The target is a protein containing a DUF3168 domain, and the binder is a helical minibinder of 70 residues.

Target sequence: MSLPTFDTARDEIQGLFKARWDAETPAVNGGVVPRVEWQGVDAQTPPPVGAPWARVTVRHSNTPVHTLAPAGSRRFTRTGLVTVQVFTPTIDGGGLSLAEKLATIARNAYEGRGTASGIWFRNARIQEIGLDPAGWYQMNVLVEFQYDERR

Starting binder sequence: SLPRFTPDELEIIHSDPGLAKLLDHMNFAVDFAEKTEDPAQRAQALAKAREYYEDLLVMVAKQRALRAQQ

Modelled complex:
């Protein structure tokens, strides 16, 4: 079991989301896993018409101070935010009710959870955004994360 | 559970953005330890919180000594 690094942490955080999303969303979405747009991947197709979808963004914050230990054993505490934007169609596509179910699954992917490598999460919460002009209902899930990287 | 900081120690911590962040890192670990159902993760989180706490004590003592020279 290796400690997380800056370049592996995004994959681990995304993996927690993907595992739960793929396992649980079919039950509330007619047997279908909603499409996920991942950070840094250019989606060449428009959002699906009449189907829910999500976008996942992982953003690191600044690391304030390393420990007093020598180089090679210094602890750099990394923190950041996971944002999951959940979009549901407002006409014949579930609207608010489906968005709540999907956002709950997304929140539960992180709430009370951690990775084996020691990435921890707190303050997982759902923010209702509401209708947008393009006909989507949107809810956001916000989650803070923290881990130590040694180098 | 970790010992509490005194009001004087907290004043020093909150007056320095770096120390305030380190305190937040400690509180993050404690919060996770309280909420996780995994005993191994809880033990790891509490051990980490202890590390942050001890770093804070060292840094607060250094800051207090610096203020006394002014």
């Amino acid at each position: 079991m290796s400690l997380p690094t800056f370049d592996t942490a995004r994959d681990e955080i995304q993996g927690l989301f993907k595992a739960r999303w793929d396992a649980e969303t079919p039950a509330v979405n007619g047997g279908v896993v909603p499409r996920v747009e991942w950070q840094g991947v250019d989606a060449q197709t428009p959002p699906p018409v009449g189907a829910p979808w999500a976008r996942v963004t992982v953003r690191h914050s600044n690391t304030p101070v390393h420990t007093l230990a020598p180089a090679g054993s210094r602890r750099f505490t990394r923190t950041g935010l996971v944002t999951v934007q959940v979009f549901t169609p407002t006409i014949d596509g579930g609207g608010l009710s489906l968005a709540e179910k999907l956002a709950t699954i997304a929140r539960n992917a992180y709430e009370g959870r951690g990775t084996a490598s020691g990435i921890w999460f707190r303050n997982a919460r759902i923010q209702e955004i509401g209708l947008d002009p393009a006909g989507w209902y949107q809810m956001n899930v916000l989650v803070e994360f923290q881990y130590d990287e040694r180098r | 559970s970790l010992p509490r900081f005194t009001p004087d120690e907290l004043e020093i911590i909150h007056s320095d953005p770096g120390l305030a962040k380190l305190l937040d890192h400690m509180n993050f670990a404690v919060d996770f330890a309280e909420k996780t159902e995994d005993p191994a993760q809880r033990a790891q989180a509490l051990a980490k919180a202890r590390e942050y706490y001890e770093d804070l004590l060292v840094m607060v003592a250094k800051q207090r000594a610096l203020r006394a020279q002014q």

The site is mostly a face of strands, carrying target residues R75, W120, R122, Q146, D148 and R150, with loops at its edges. The binder lays its second and third helices against it. Every structure and outcome here is computed rather than measured.

Each candidate is compared with the reference, the best design so far. Below, residues numbered under 60 are the binder's and the rest are the target's.

Candidate 1 combines K to P at position 21, F to L at 28, K to P at 48 and Y to I at 52. K21 touches P64, F28 covers W120 through R122, and K48 and Y52 engage D148. Is this a gain-of-binding variant?

Result: No, it is predicted to lose binding, and no reliable pose emerges. Two helical prolines and two lost aromatic rings are all suspects.

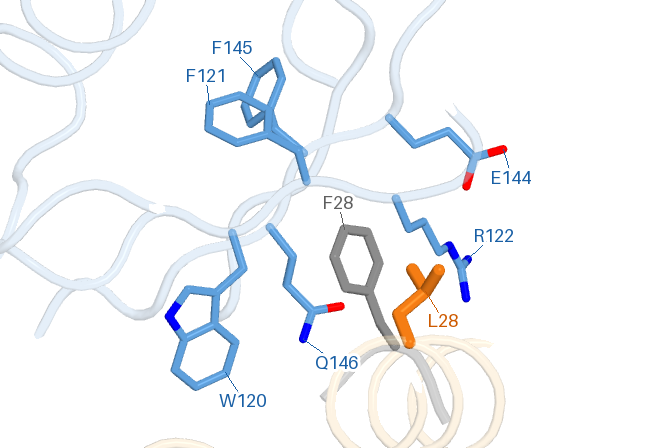
F to L at 28, overlaid on the reference pose near W120 and R122, with the old side chain gray, the new orange and target residues blue. Here and below, any dashes link polar atoms that lie close in one sampled model; the discussion ignores those that don't recur across predictions.

Candidate 2 takes D to Y at position 24 and F to Q at 28, both in helix 2. D24 forms a salt bridge with R122, which F28 also touches. How does the interaction change?

Result: The modelled interaction is diminished, with no dependable placement. Losing the charge pair, the ring or both could explain it.

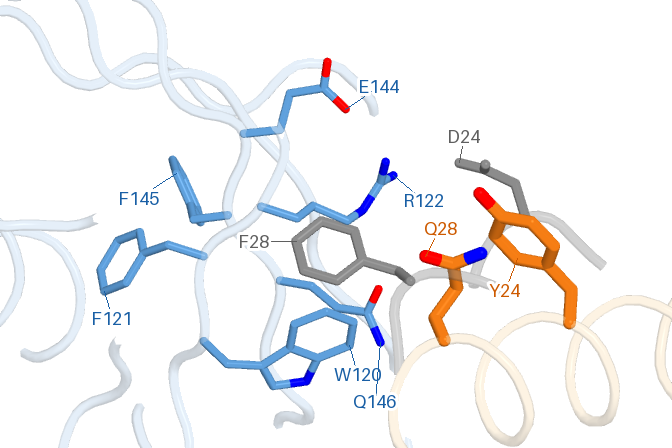
D to Y at 24 and F to Q at 28, near W120, R122 and Q146.

Candidate 3 tests K to P at position 48 alone. This helix 3 lysine touches W120 and pairs with D148, close to the positive R75 and R150. Does it bind better or worse?

Result: Neither, the prediction is about the same. Proline rests against R75 and W120, and relief from repulsion may offset the lost salt bridge. This replacement alone therefore cannot explain candidate 1.

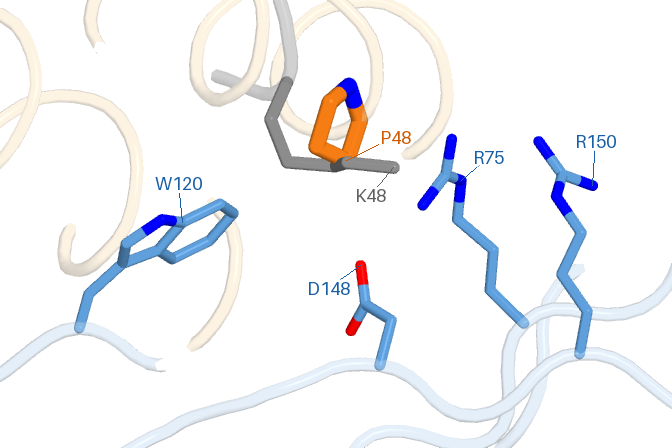
K to P at 48, with R75, W120, D148 and R150.

Candidate 4 changes D to N at position 31, which only grazes R122. Does it gain binding?

Result: No, predicted binding falls and the pose becomes uncertain. Attraction between the acid and R122 may matter, though so faint a contact explains little.

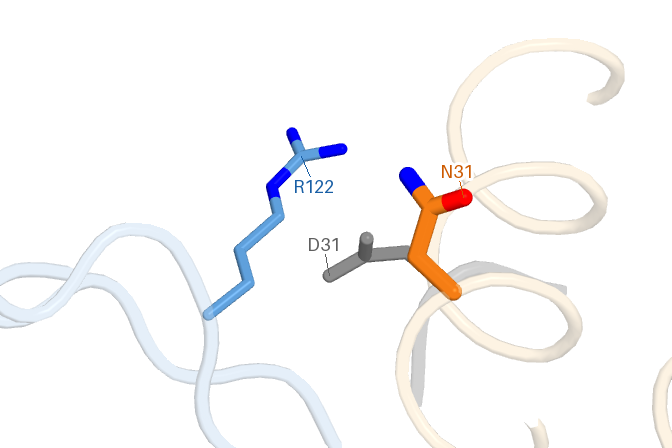
D to N at 31, beside R122.

Candidate 5 swaps A to N at position 45, where helix 3 lies against W120. What happens to the interaction?

Result: It weakens in the model, which finds no convincing pose. Asparagine probably needs more room than the tryptophan leaves.

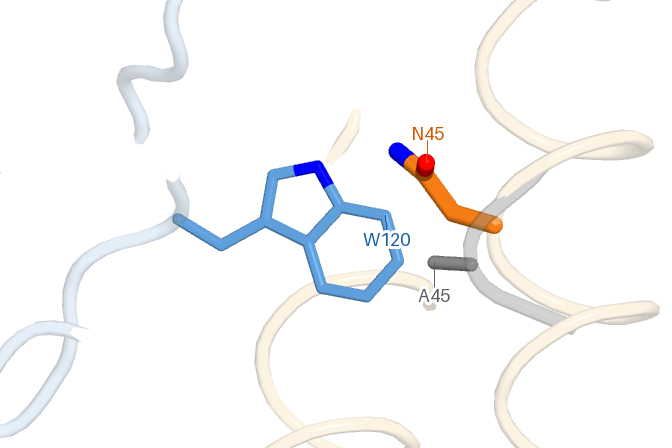
A to N at 45, overlaid on the reference pose beside W120.

Candidate 6 pairs A to L at position 29 with Q to L at 44. A29 rests on W120, while Q44 just brushes it. Should we expect stronger or weaker binding?

Result: Stronger, by prediction, and this becomes the reference. Both leucines contact W120, and L44 also reaches A116. Together they likely bury more of the ring, outweighing contacts that H25 and F28 give up.

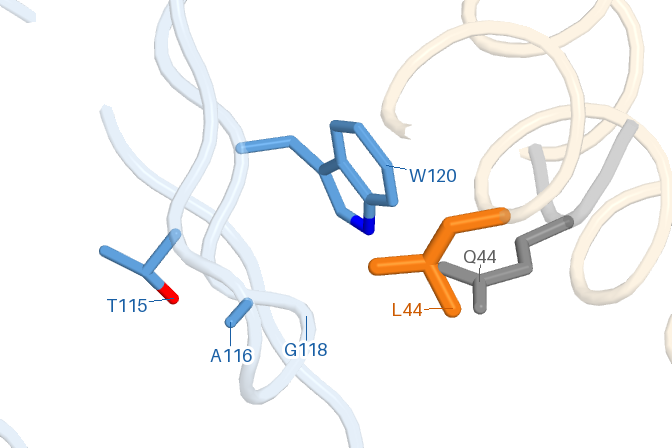
Q to L at 44, near A116 and W120.

Candidate 7 makes K to Q at position 48, removing the lysine that pairs with D148. Is this a gain of binding?

Result: Yes, computed binding improves, and the replacement is kept. Q48 hydrogen bonds to W120. Proline also removed the charge, without benefit, so the new bond may be what counts.

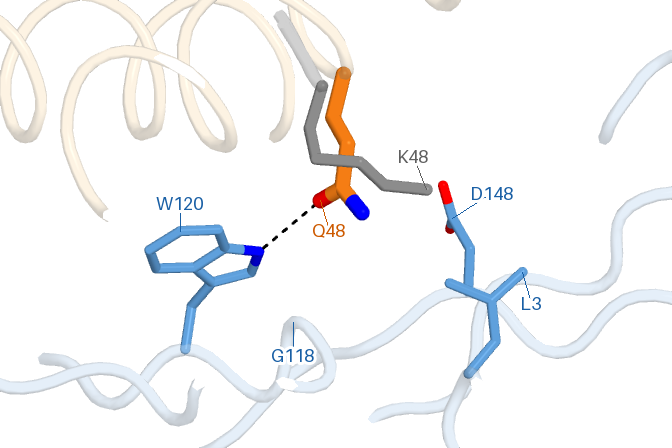
K to Q at 48, near W120 and D148.

Candidate 8 changes D to N at position 55. The helix 3 aspartate touches L68 and forms a salt bridge with R75. How is the interaction affected?

Result: It is essentially unaltered in the prediction, so the reference stays. N55 touches T67 and hydrogen bonds to the L68 backbone, perhaps compensating for the salt bridge.

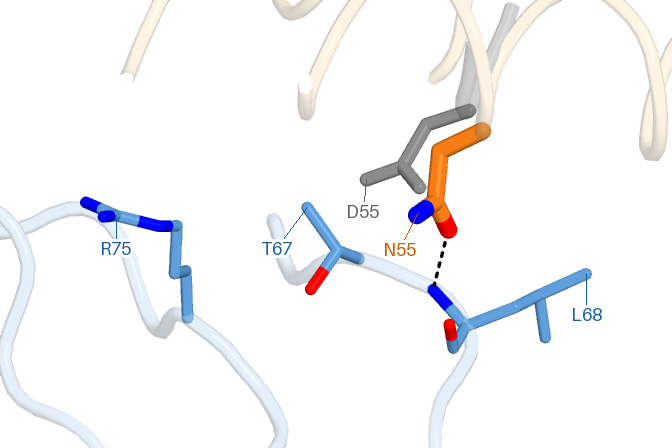
D to N at 55, with T67, L68 and R75.

Candidate 9 swaps Q to L at position 41, early in helix 3. The glutamine lies against G114 and hydrogen bonds to its backbone. Is binding better or worse?

Result: Predicted binding is better, giving a new reference. L41 covers G114 and T115, suggesting that nonpolar contact is worth more here than the hydrogen bond.

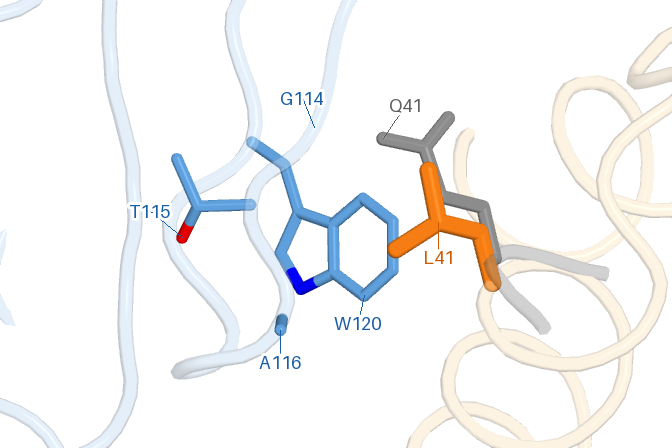
Q to L at 41, near G114, T115 and W120.

Candidate 10 combines L to A at position 29 with F to Y at 32. Both original residues touch W120, and F32 also covers R113 and G114. Does the pair gain binding?

Result: No, it is predicted to lose a great deal. Y32 keeps its contacts and adds a hydrogen bond to the G114 backbone, but A29 no longer reaches the target consistently. Lost packing is a plausible cause, though the tyrosine may share the blame.

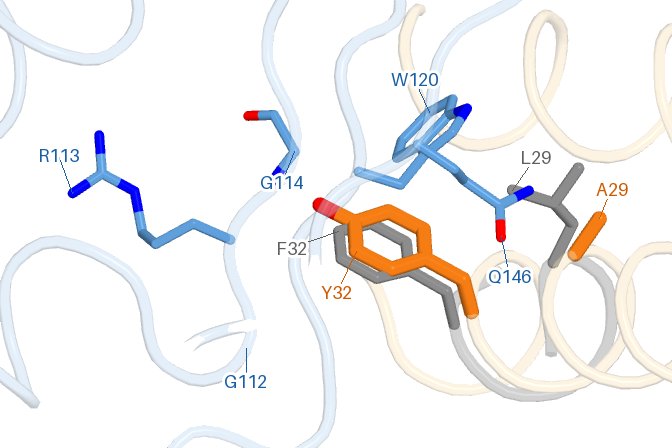
L to A at 29 and F to Y at 32, near R113, G114 and W120.

Candidate 11 brings K to Q at position 21, H to L at 25, D to E at 31 and Y to R at 52. K21 grazes T79, H25 touches T77 and hydrogen bonds to Q146, D31 has no lasting contact, and Y52 hydrogen bonds to T77 and D148. How does the interaction respond?

Result: The modelled interaction is enhanced, and all four carry forward. L25 sits against T79 and Q146, while R52 hydrogen bonds to Q146 and pairs with D148. Q21 and E31 remain peripheral, but no single replacement can claim the gain.

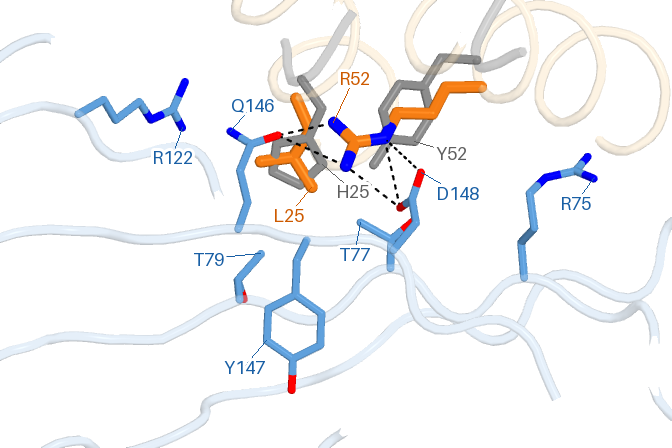
H to L at 25 and Y to R at 52, near T79, Q146 and D148.

Candidate 12 takes A to L at position 45 and E to I at 54. A45 lies against W120, and E54 makes no regular target contact. Does binding rise or fall?

Result: Predicted binding falls sharply, with no trustworthy pose. As with asparagine, crowding at 45 seems likely, although the effect of I54 is unknown.

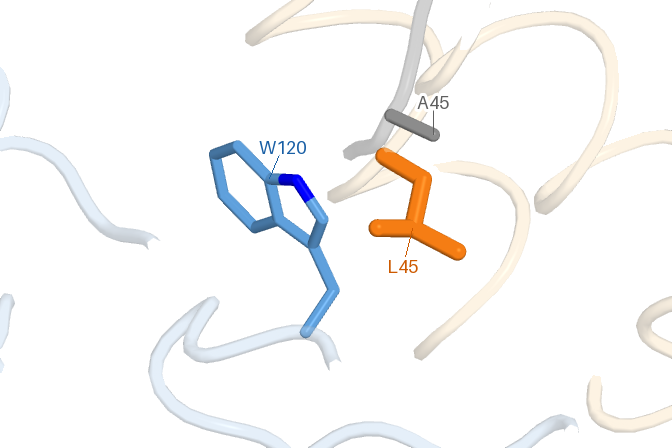
A to L at 45, beside W120.

Candidate 13 changes L to M at position 19, a helix 2 residue away from the target. Does it count as a gain?

Result: No, computed binding is neutral, and the reference stands. Methionine also stays clear of the target, consistent with a conservative swap outside the interface.

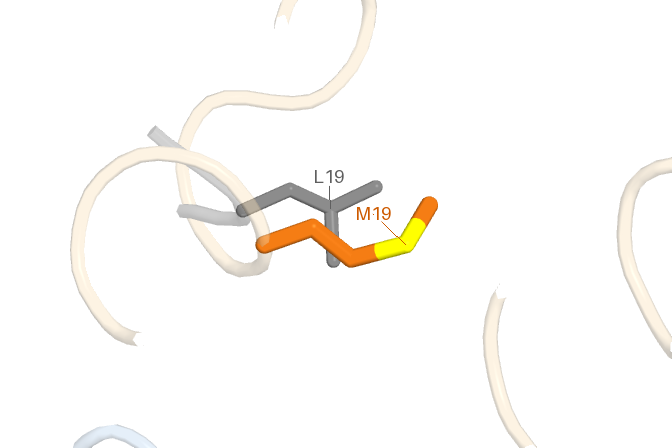
L to M at 19, with no target residue close enough to draw.

Candidate 14 combines L to K at position 25, L to M at 41, L to F at 44 and E to D at 54. L25 touches T79 and Q146, L41 and L44 touch W120, and E54 has no stable partner. What becomes of the interaction?

Result: It is greatly diminished in the model, and no pose is reliable. Disturbing three packing leucines at once may be too much, but their effects cannot be separated.

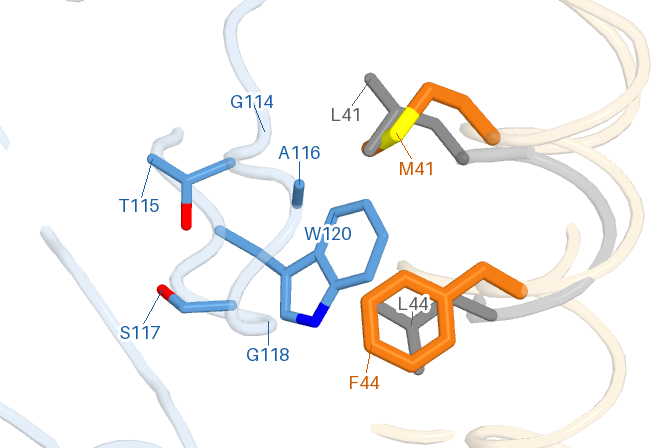
L to M at 41 and L to F at 44, near G114, A116 and W120.

Candidate 15 pairs F to H at position 28 with L to E at 46. F28 now rests only on R122, and L46 is outside the interface. Is binding better or worse?

Result: Better, according to the prediction, and both are kept. H28 spans W120, F121 and R122, hydrogen bonding to Q146 and the F121 backbone. A polar ring seems well suited here, though E46, which makes no steady contact, could help indirectly.

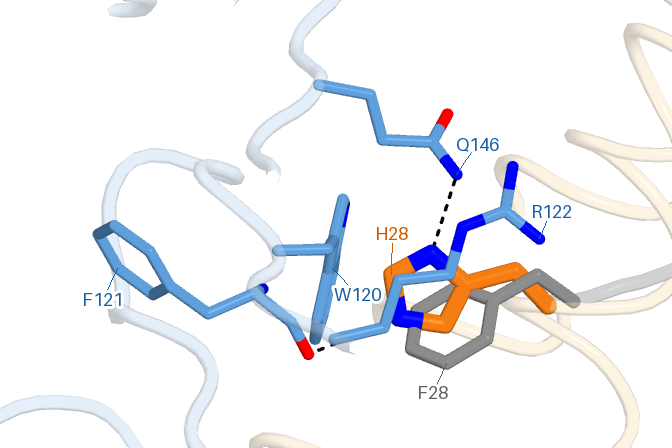
F to H at 28, with W120, F121, R122 and Q146.

Candidate 16 swaps L to Y at position 29, against W120. Is this a gain-of-binding variant?

Result: No, the predicted loss is large and the binder has no clear placement. Tyrosine is probably too bulky for a space that accepts alanine and leucine.

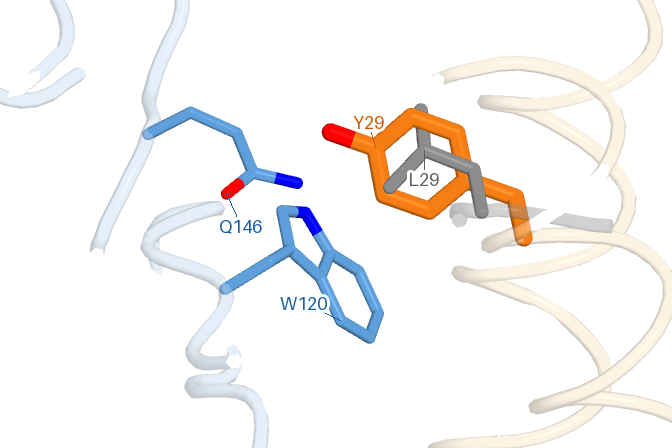
L to Y at 29, near W120 and Q146.

Candidate 17 changes L to Q at position 25. The leucine touches T79 and Q146, and its backbone hydrogen bonds to Q146. How does this alter the interaction?

Result: The computed interaction is much weaker. Q25 only skims T77 and Q146, and neighboring H28 loses both hydrogen bonds. Leucine's packing may hold this stretch of helix in position.

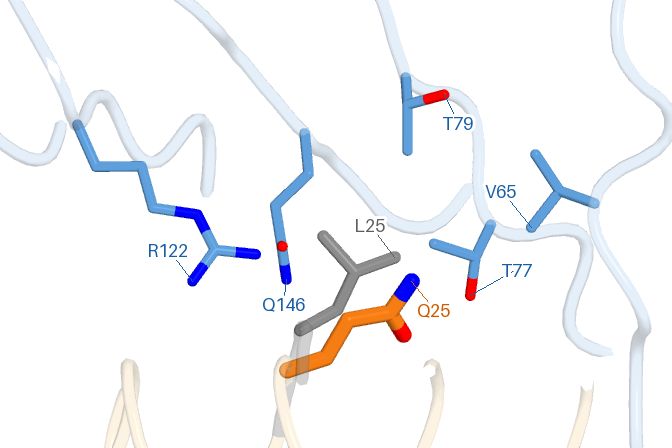
L to Q at 25, near T77, T79 and Q146.

Candidate 18 makes L to E at position 44, which touches A116 and W120. Does it bind better or worse?

Result: Predicted binding is far worse. E44 still meets W120 but loses A116, and a charge is probably costly on this nonpolar patch.

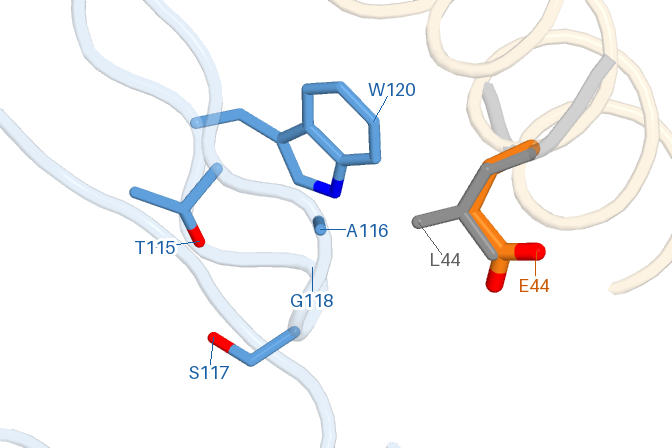
L to E at 44, near A116 and W120.

The best design is candidate 15, with a confidently modelled interface and much better predicted binding than the start. It accumulates the replacements from candidates 6, 7, 9, 11 and 15.

Final binder sequence: SLPRFTPDELEIIHSDPGLAQLLDLMNHLVEFAEKTEDPALRALAEAQARERYEDLLVMVAKQRALRAQQ

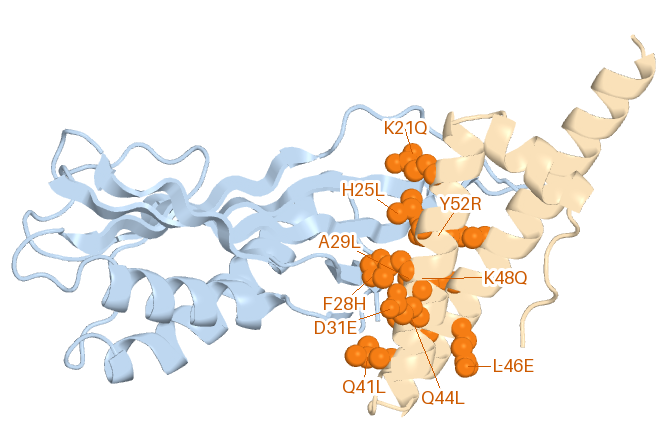
The final complex, with the target pale blue, the binder pale orange and side chains changed from the start as orange spheres.

The predictions favor a close, mostly nonpolar fit around the target's W120 and the neighboring stretch from R113 to A116. The binder supplies leucines at 29, 41 and 44, phenylalanine at 32 and a small alanine at 45, with a neutral Q48 hydrogen bonding to the tryptophan. Beside these, L25 packs against T79 and Q146, and H28 offers a ring that can hydrogen bond.

Complementary charges complete the favored design: D24 meets R122, E51 meets R150, R52 meets D148 and D55 meets R75, though asparagine does about as well at 55. The predictions argue against enlarging position 45, placing tyrosine at 29, glutamine at 25 or glutamate at 44, and replacing the acid at 31 with asparagine.